# An Antibody Against a Carrier Domain of Linear Gramicidin Synthase

The target is a carrier domain of linear gramicidin synthase subunit A from Brevibacillus parabrevis. The site spans helices and adjoining loops, where aromatic and aliphatic side chains lie among polar ones.

Target sequence: APRTELEATLAHIWGEVLGIERIGIRDNFFELGGDSIKGLQIASRLQRINWTMVINHLFLYPTIEQIAPFVTSEQ

Starting antibody Fv: VH: EVQLVQSGAEVKKPGSSVKVSCKASGGSFSRSMTSWVRQAPGQGLEWMGAIIPLLDTINYAQKFQGRVTITADESTSTAYMELSSLRSEDTAVYYCARLDPDLTLSLYWGQGTLVTVSS VL: NFMLTQPHSVSESPGKTVTISCTRSSGSITSTKVQWYQQRPGSAPTTVIYENSKRPSGVPDRFSGSIDSSSNSASLTISGLKTEDEADYYCQSLEGSTPIIVFGGGTKLTVL

The two are predicted to dock like this:
């Protein structure tokens, strides 16, 4: 289950892009059917709310729990 | 600049173990995946396993499960691969290869370590 | 748990063009990004293409990479072949369930 506002937002956006009702923070993006195009869609949605997710991070940190610490915000 | 420097060549007897080191400089050691890849004479590249120190993630190829141990020492930016119960077919060049997702998804390779297993 | 299949060898004359294929056995080639490495005898592999189609600094533009989703494959194309291009070539990708690396079996390029 999400433990922070960022994790909850990531779970929501991942769910919308992947077409999955519930996303756990330990679910693997690629096992859920993610790909480079869907990664770009997620990054775009996050950017609109001033969070930056670097797409290449997904390939080593493919869960929300793993990638959330690397998602940054603009001042 | 990212550099990987491996320990020197080793000659081992069957049944023994070998531990190869891979010292990294440049980039972030803890955020990177360090893989071990071997290549027997005249053969292709064979992935053995990898470690991502920041996440304490260690994955082994099924073929090597139980014989290989991969570790990392963050204080020295050094990864290690230990292969036990050596056989003659383990004679190969052992490479470390690093993927830093802050840079590119390509691997940066160490120079290789020849391990010869003979009686 | 997928394999990357490459032809065992290819050969072509200097000045000509060669294409080396890399076919993924299960799952989509587009789910991750493909790298290509060149390896000369006695040397560590070096990158010629990363992230499907990008060239590192110093790699000539006669090296190009592409993806064909309909055949579930990646390709390395070398135009204007030179004798120095004679080497082994490996494709590589990541499988995302745990970070694991998958290499193709390798292709020996002979320039005749």

Numbering is sequential along each chain. Antibody residues are labelled VH or VL, and unlabelled residues belong to the target. Each variant is compared with its parent, the best design so far, and its replacements are carried forward only where stated. All structures and binding outcomes are predictions, and none comes from measurement.

## 1. VH L54I/D102S and VL K33T/E51H

VH L54 rests against F70, VH D102 hydrogen-bonds to H57, VL K33 grazes S36 and N56, and VL E51 hydrogen-bonds to N56. The replacements seem to diminish predicted affinity greatly. No reliable pose emerges, possibly because both acidic hydrogen-bond partners are removed together.

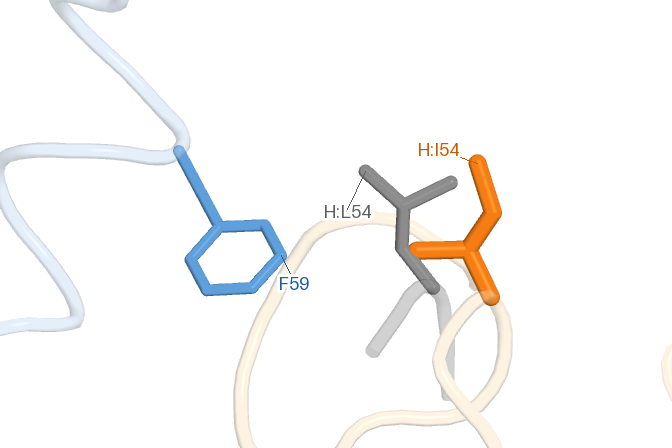
VH L54I near target F59, with the parent overlaid on the new pose (old side chain gray, new orange, target residues blue). Each close-up shows one of several predicted models, with close polar atoms joined by dashes; a bond that most other predictions lack is treated as absent in the text.

## 2. VH R31L and VL T30Y/S31L/S97Q

VH R31 contacts Y61 and F70, and VL S97 contacts N28 and E31. VL T30 and VL S31 lightly touch the surface around S36. The computed reading is a large loss in affinity. The antibody cannot be placed with confidence, so no contact identifies the cause.

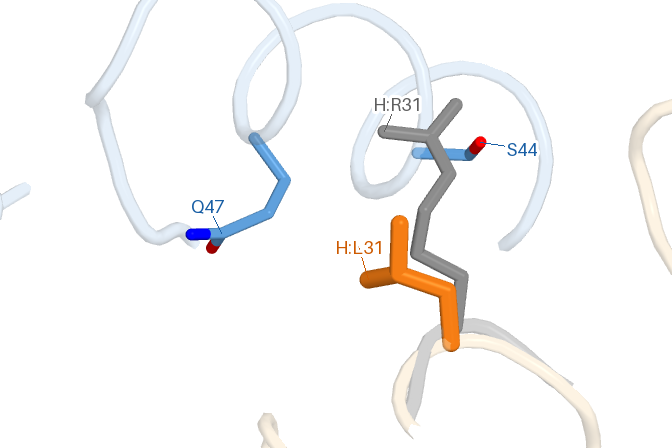
VH R31L near target S44 and Q47, with the parent overlaid on the new pose.

## 3. VL K33F

VL K33, in CDR-L1, only brushes S36 and N56. The variant is predicted to gain slightly in affinity and becomes the parent. The new ring lies against S36 and F59, and VL T30 gains a backbone hydrogen bond to S36. Phenylalanine probably suits the aromatic F59 better than a charged lysine does.

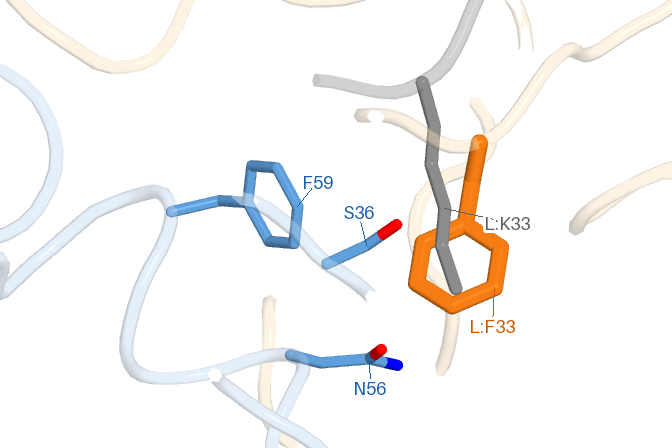
VL K33F with target S36, N56 and F59.

## 4. VH L55Q/P101Y

VH L55 contacts Q66, while VH P101 in CDR-H3 nestles against H57, L60 and Y61. Computationally, this variant binds less well than the parent. The pose changes, bringing the glutamine to target L40, M53 and I55 and the tyrosine to L40 and Q41. Tyrosine may be too large for the proline's niche, though neither replacement is tested alone.

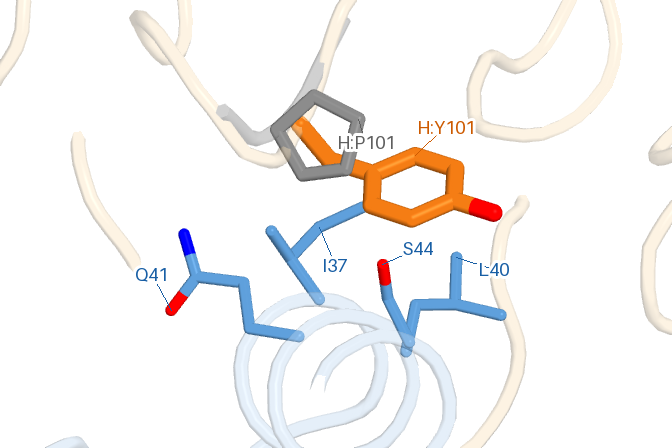
VH P101Y near target I37, L40, Q41 and S44, with the parent overlaid on the new pose.

## 5. VH I52M

VH I52, in CDR-H2, leans on L60. The replacement seems to diminish predicted affinity, with some doubt. Methionine reaches both L60 and Y61, and VH L54 gains contact with Y61 as VH P101 loses it. This exchange offers no clear explanation.

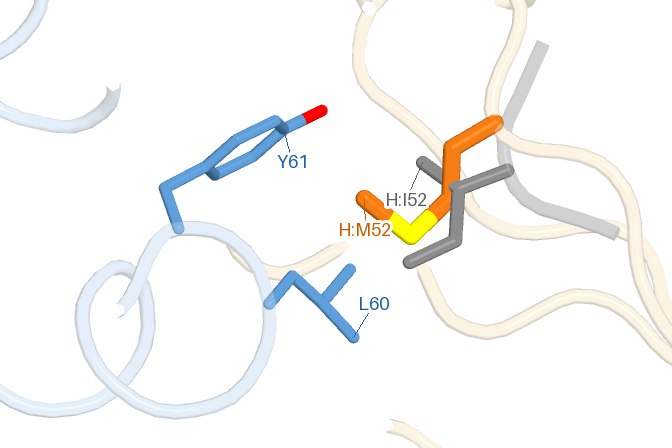
VH I52M with target L60 and Y61.

## 6. VH T57N and VL L94F

VH T57 has no lasting target contact, and VL L94 in CDR-L3 touches F59. The prediction reads as a loss in affinity. Phenylalanine still meets F59 and VL T98 gains hydrogen bonds there, but VL S97 loses its bond to N28. The larger ring may rearrange the loop unfavorably.

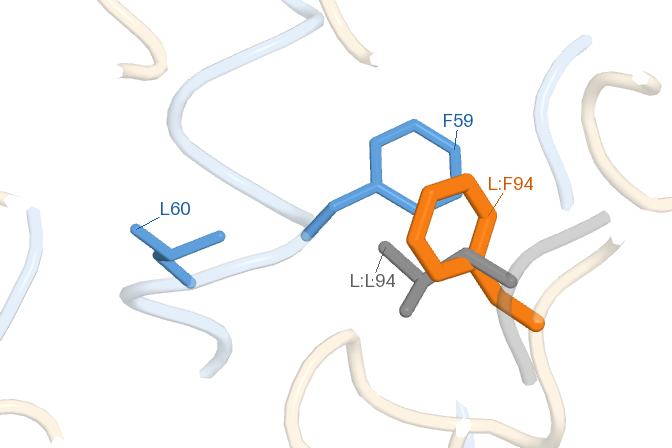
VL L94F with target F59 and L60.

## 7. VH L55V and VL T30S

VH L55 lies against Q66, and VL T30 makes a backbone hydrogen bond to S36. The variant is expected to gain affinity and becomes the parent. Serine keeps that bond, while valine and VH I52 now contact Y61 in place of VH P101. A shorter, branched side chain may seat CDR-H2 better on the ring, although either replacement could contribute.

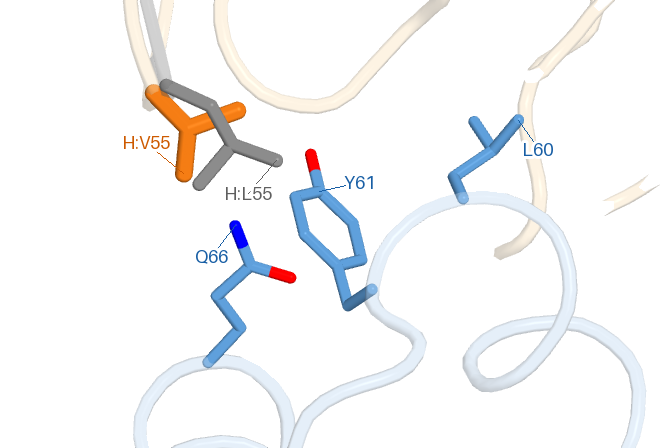
VH L55V with target L60, Y61 and Q66.

## 8. VH T104S

VH T104, in CDR-H3, scarcely reaches N56. Computationally, the variant binds far less well than the parent and has no dependable pose. So faint a contact does not explain the cost of removing a methyl group, and an effect on loop shape is only a possibility.

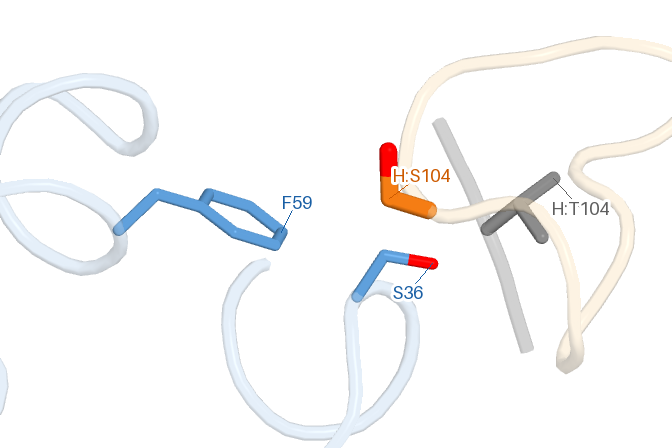
VH T104S near target S36 and F59, with the parent overlaid on the new pose.

## 9. VH R31T and VL G96Y

VH R31 touches F70 and makes a backbone hydrogen bond to Y61, while VL G96 skims N28, F30, F59 and P62. The pair seems to lower modelled affinity. Threonine preserves the arginine's contacts, tyrosine meets F30, and VL S31 loses contact with D35. Bulk in CDR-L3 may disturb the neighboring CDR-L1.

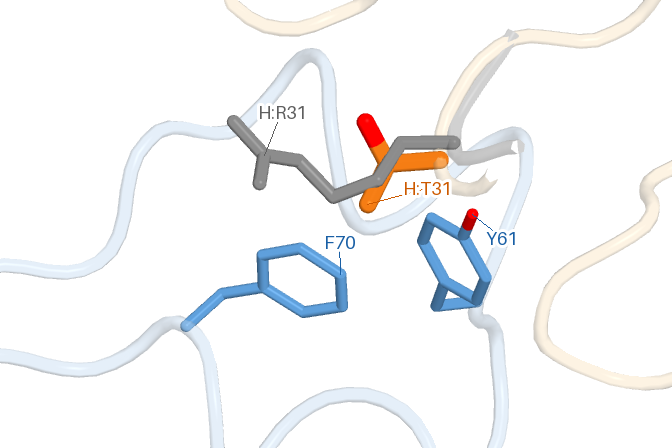
VH R31T with target Y61 and F70.

## 10. VH R31K

VH R31 engages Y61 and F70 from CDR-H1. The computed reading is no real difference in affinity. Lysine keeps these contacts and adds packing against Y61, suggesting that one long, basic side chain can stand in for another.

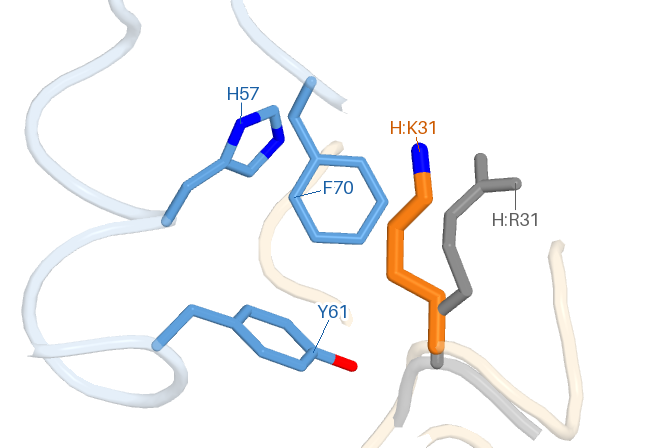
VH R31K with target H57, Y61 and F70.

## 11. VH R31K/T104S and VL T32I/P99T

VH R31 contacts Y61 and F70. The other contacts are faint: VH T104 with N56, VL T32 with S36 and F59, and VL P99 with F59 and L60. The variant is predicted to lose affinity. It adopts another pose, with lysine at Q41, serine at S36 and F59, and isoleucine at N56, which obscures the individual effects.

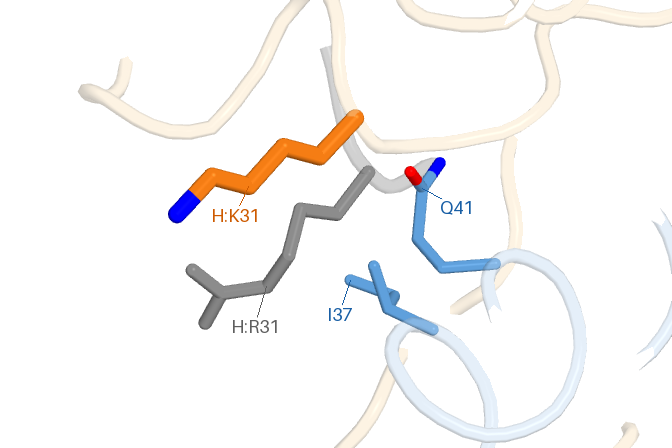
VH R31K near target I37 and Q41, with the parent overlaid on the new pose.

## 12. VH I52R/V55I/T104S and VL T32I

VH I52 rests on L60 and Y61, and VH V55 on Y61. VH T104 grazes N56, as VL T32 does S36 and F59. Computationally, the variant binds better than the parent and takes its place.

Arginine hydrogen-bonds to the L60 backbone, and VH I55 spans Y61 and Q66. VL I32 makes a backbone hydrogen bond to S36, and VL S31 gains a bond to D35. These polar links plausibly secure both chains around the hydrophobic patch. VH S104 still only grazes N56, so why it is tolerated here but not alone is unexplained.

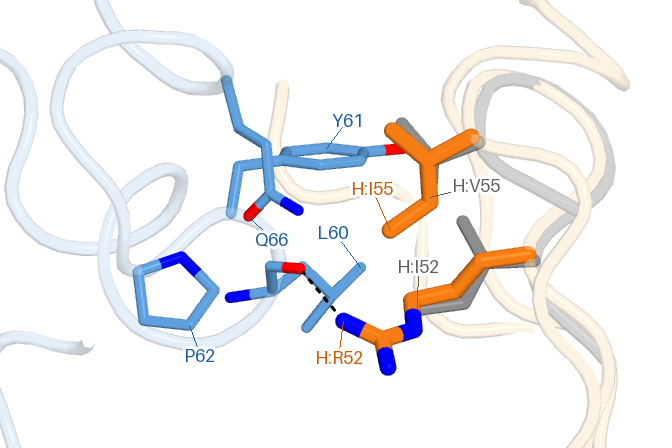
VH I52R/V55I with target L60, Y61, P62 and Q66.

## 13. VH R31I/I55T and VL S31Y/G96L

VH R31 contacts Y61 and F70, VH I55 covers Y61 and Q66, VL S31 bonds to D35 and S36, and VL G96 brushes F30. The replacements seem to reduce predicted affinity sharply. Threonine hardly reaches Y61, tyrosine lacks the D35 hydrogen bond, and leucine presses on F30, D35 and F59. VH P101 loses its packing, perhaps because added VL bulk tilts the interface.

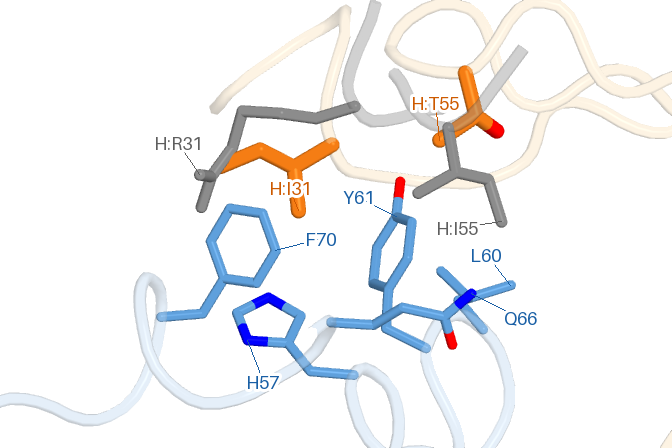
VH R31I/I55T with target H57, L60, Y61, Q66 and F70.

## 14. VL S31K/I32H

VL S31 hydrogen-bonds to D35, and both residues make backbone bonds to S36. The prediction reads as essentially unchanged affinity. Lysine keeps the S36 bonds but merely touches D35, while histidine turns to F30. New contacts from VL S97 to N28 and E31 may offset the lost bonds.

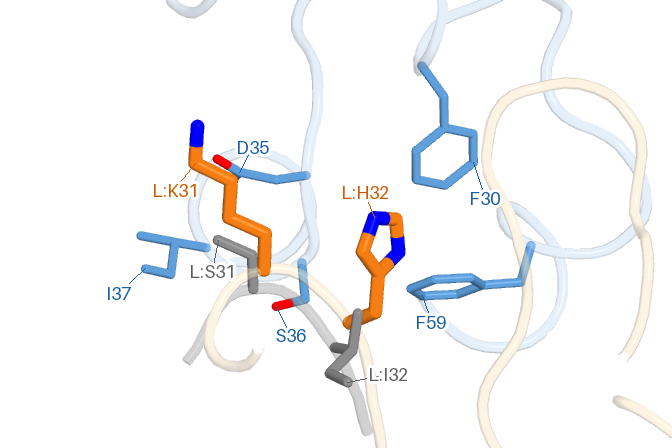
VL S31K/I32H with target F30, D35, S36, I37 and F59.

## 15. VH R52I

VH R52 hydrogen-bonds to the L60 backbone. The variant is expected to lose a great deal of affinity. Isoleucine touches Y61 but cannot supply that bond, and VH L54, VH P101 and VH L105 lose packing. This lone reversion shows that the parent depends on arginine, probably as an anchor for the surrounding loops.

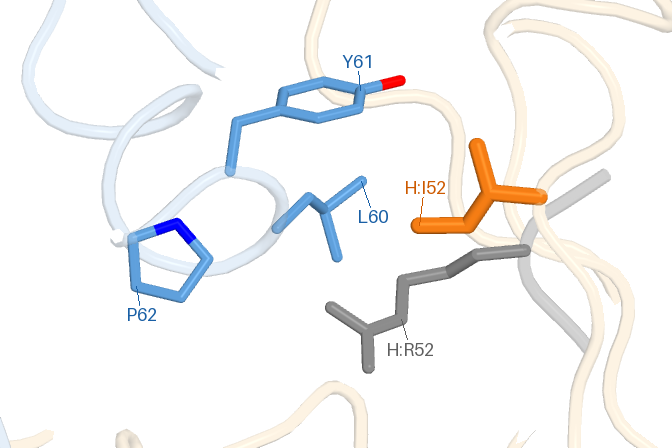
VH R52I with target L60, Y61 and P62.

## 16. VH R31K/S32G/S104E and VL S97G

VH R31 contacts Y61 and F70, VH S32 skims Y61, VH S104 skims N56, and VL S97 makes a backbone bond to N28. Computationally, binding compares unfavorably with the parent's. All these contacts persist, but CDR-H3 gains backbone hydrogen bonds while losing packing against N56, F59 and L60. That may be a poor trade.

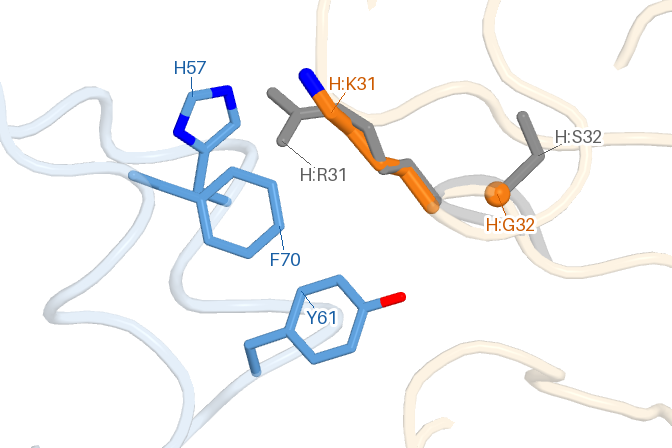
VH R31K/S32G with target H57, Y61 and F70.

## 17. VH R31K/R52I/I55P/S104E

VH R31 meets Y61 and F70, VH R52 bonds to L60, VH I55 spans Y61 and Q66, and VH S104 brushes N56. The set seems to diminish computed affinity greatly. Isoleucine touches L60 and Y61 without the hydrogen bond, proline reaches only Y61, and glutamate has no lasting contact. Losing VH R52, already costly alone, is the likeliest cause.

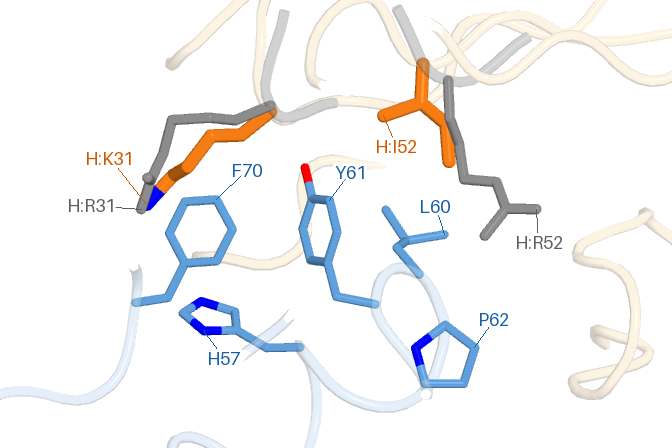
VH R31K/R52I with target H57, L60, Y61, P62 and F70.

## 18. VL S30W

VL S30 makes a backbone hydrogen bond to S36. The modelled reading is no real change in affinity. Tryptophan retains the bond, although VL S31 loses its hold on D35 and a bond to S36. A main-chain contact probably explains why threonine, serine and tryptophan all fit here.

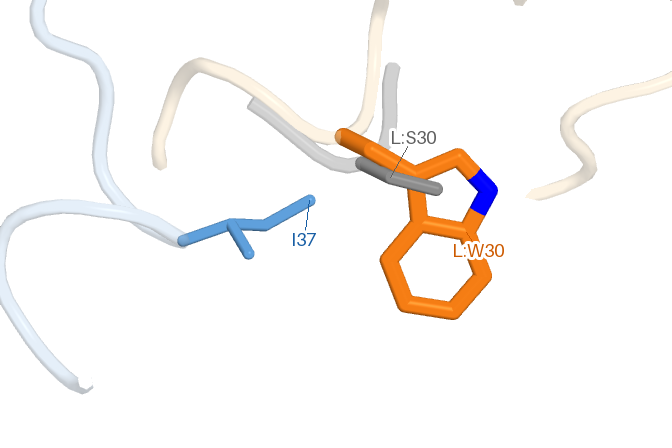
VL S30W with target I37.

## 19. VL G96Y

VL G96 makes only glancing contact with F30. The variant is predicted to lose affinity. Tyrosine lies against F30 and F59, but VL S30 loses its bond to S36 and VL S31 its contacts with D35. A bulky residue here probably displaces CDR-L1, consistent with variants 9 and 13.

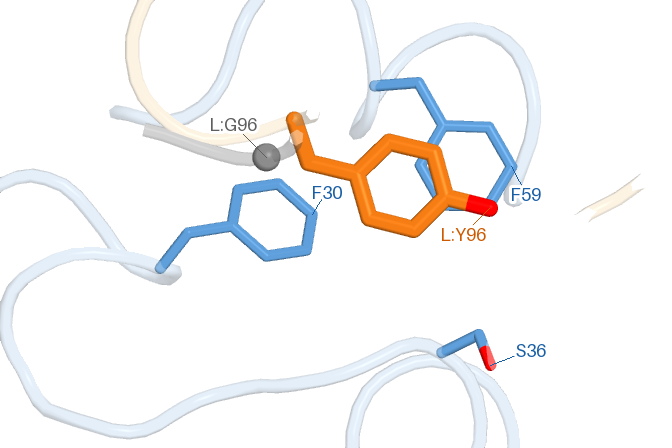
VL G96Y with target F30, S36 and F59.

## What the target wants from a binder

Variant 12 is the best design, with a confidently modelled interface and far better predicted binding than the start. It carries VH I52R/L55I/T104S and VL T30S/T32I/K33F.

Final sequence: VH: EVQLVQSGAEVKKPGSSVKVSCKASGGSFSRSMTSWVRQAPGQGLEWMGAIRPLIDTINYAQKFQGRVTITADESTSTAYMELSSLRSEDTAVYYCARLDPDLSLSLYWGQGTLVTVSS VL: NFMLTQPHSVSESPGKTVTISCTRSSGSISSIFVQWYQQRPGSAPTTVIYENSKRPSGVPDRFSGSIDSSSNSASLTISGLKTEDEADYYCQSLEGSTPIIVFGGGTKLTVL

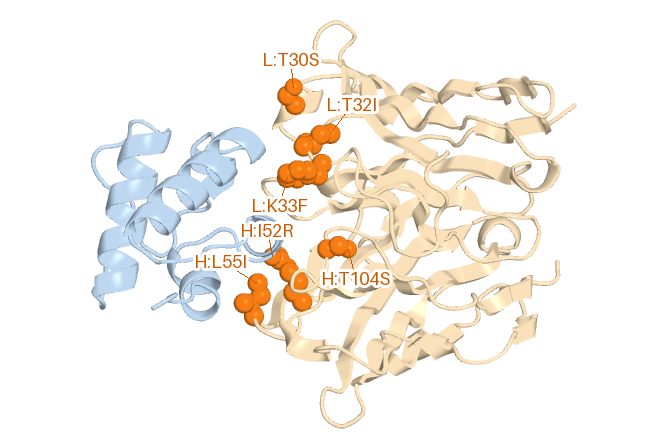
The final complex, with the target pale blue, the antibody pale orange and side chains that differ from the start as orange spheres.

The predictions favor hydrophobic cover over F59, L60, Y61 and F70. VL F33, VL L94 and VH L105 meet F59, while VH M33, VH L99 and the compact VH P101 meet L60. VH L54 bridges Y61 and F70, helped at Y61 by a branched aliphatic residue at VH 55.

Among polar contacts, the clearest preference is for arginine at VH 52, bonded to the L60 backbone. The favored design also keeps VH D102 and VL E51 paired with H57 and N56, and the CDR-L1 backbone against S36. Side chains can vary at VL 30 to 32, and VH 31 accepts arginine or lysine.

The predictions disfavor removing VH R52 or putting bulk in place of VL G96. Aromatic residues at VH 101 and VL 94 are suspect, though tested only in combinations. Serine at VH 104 depends on its context and should not be assumed to transfer alone.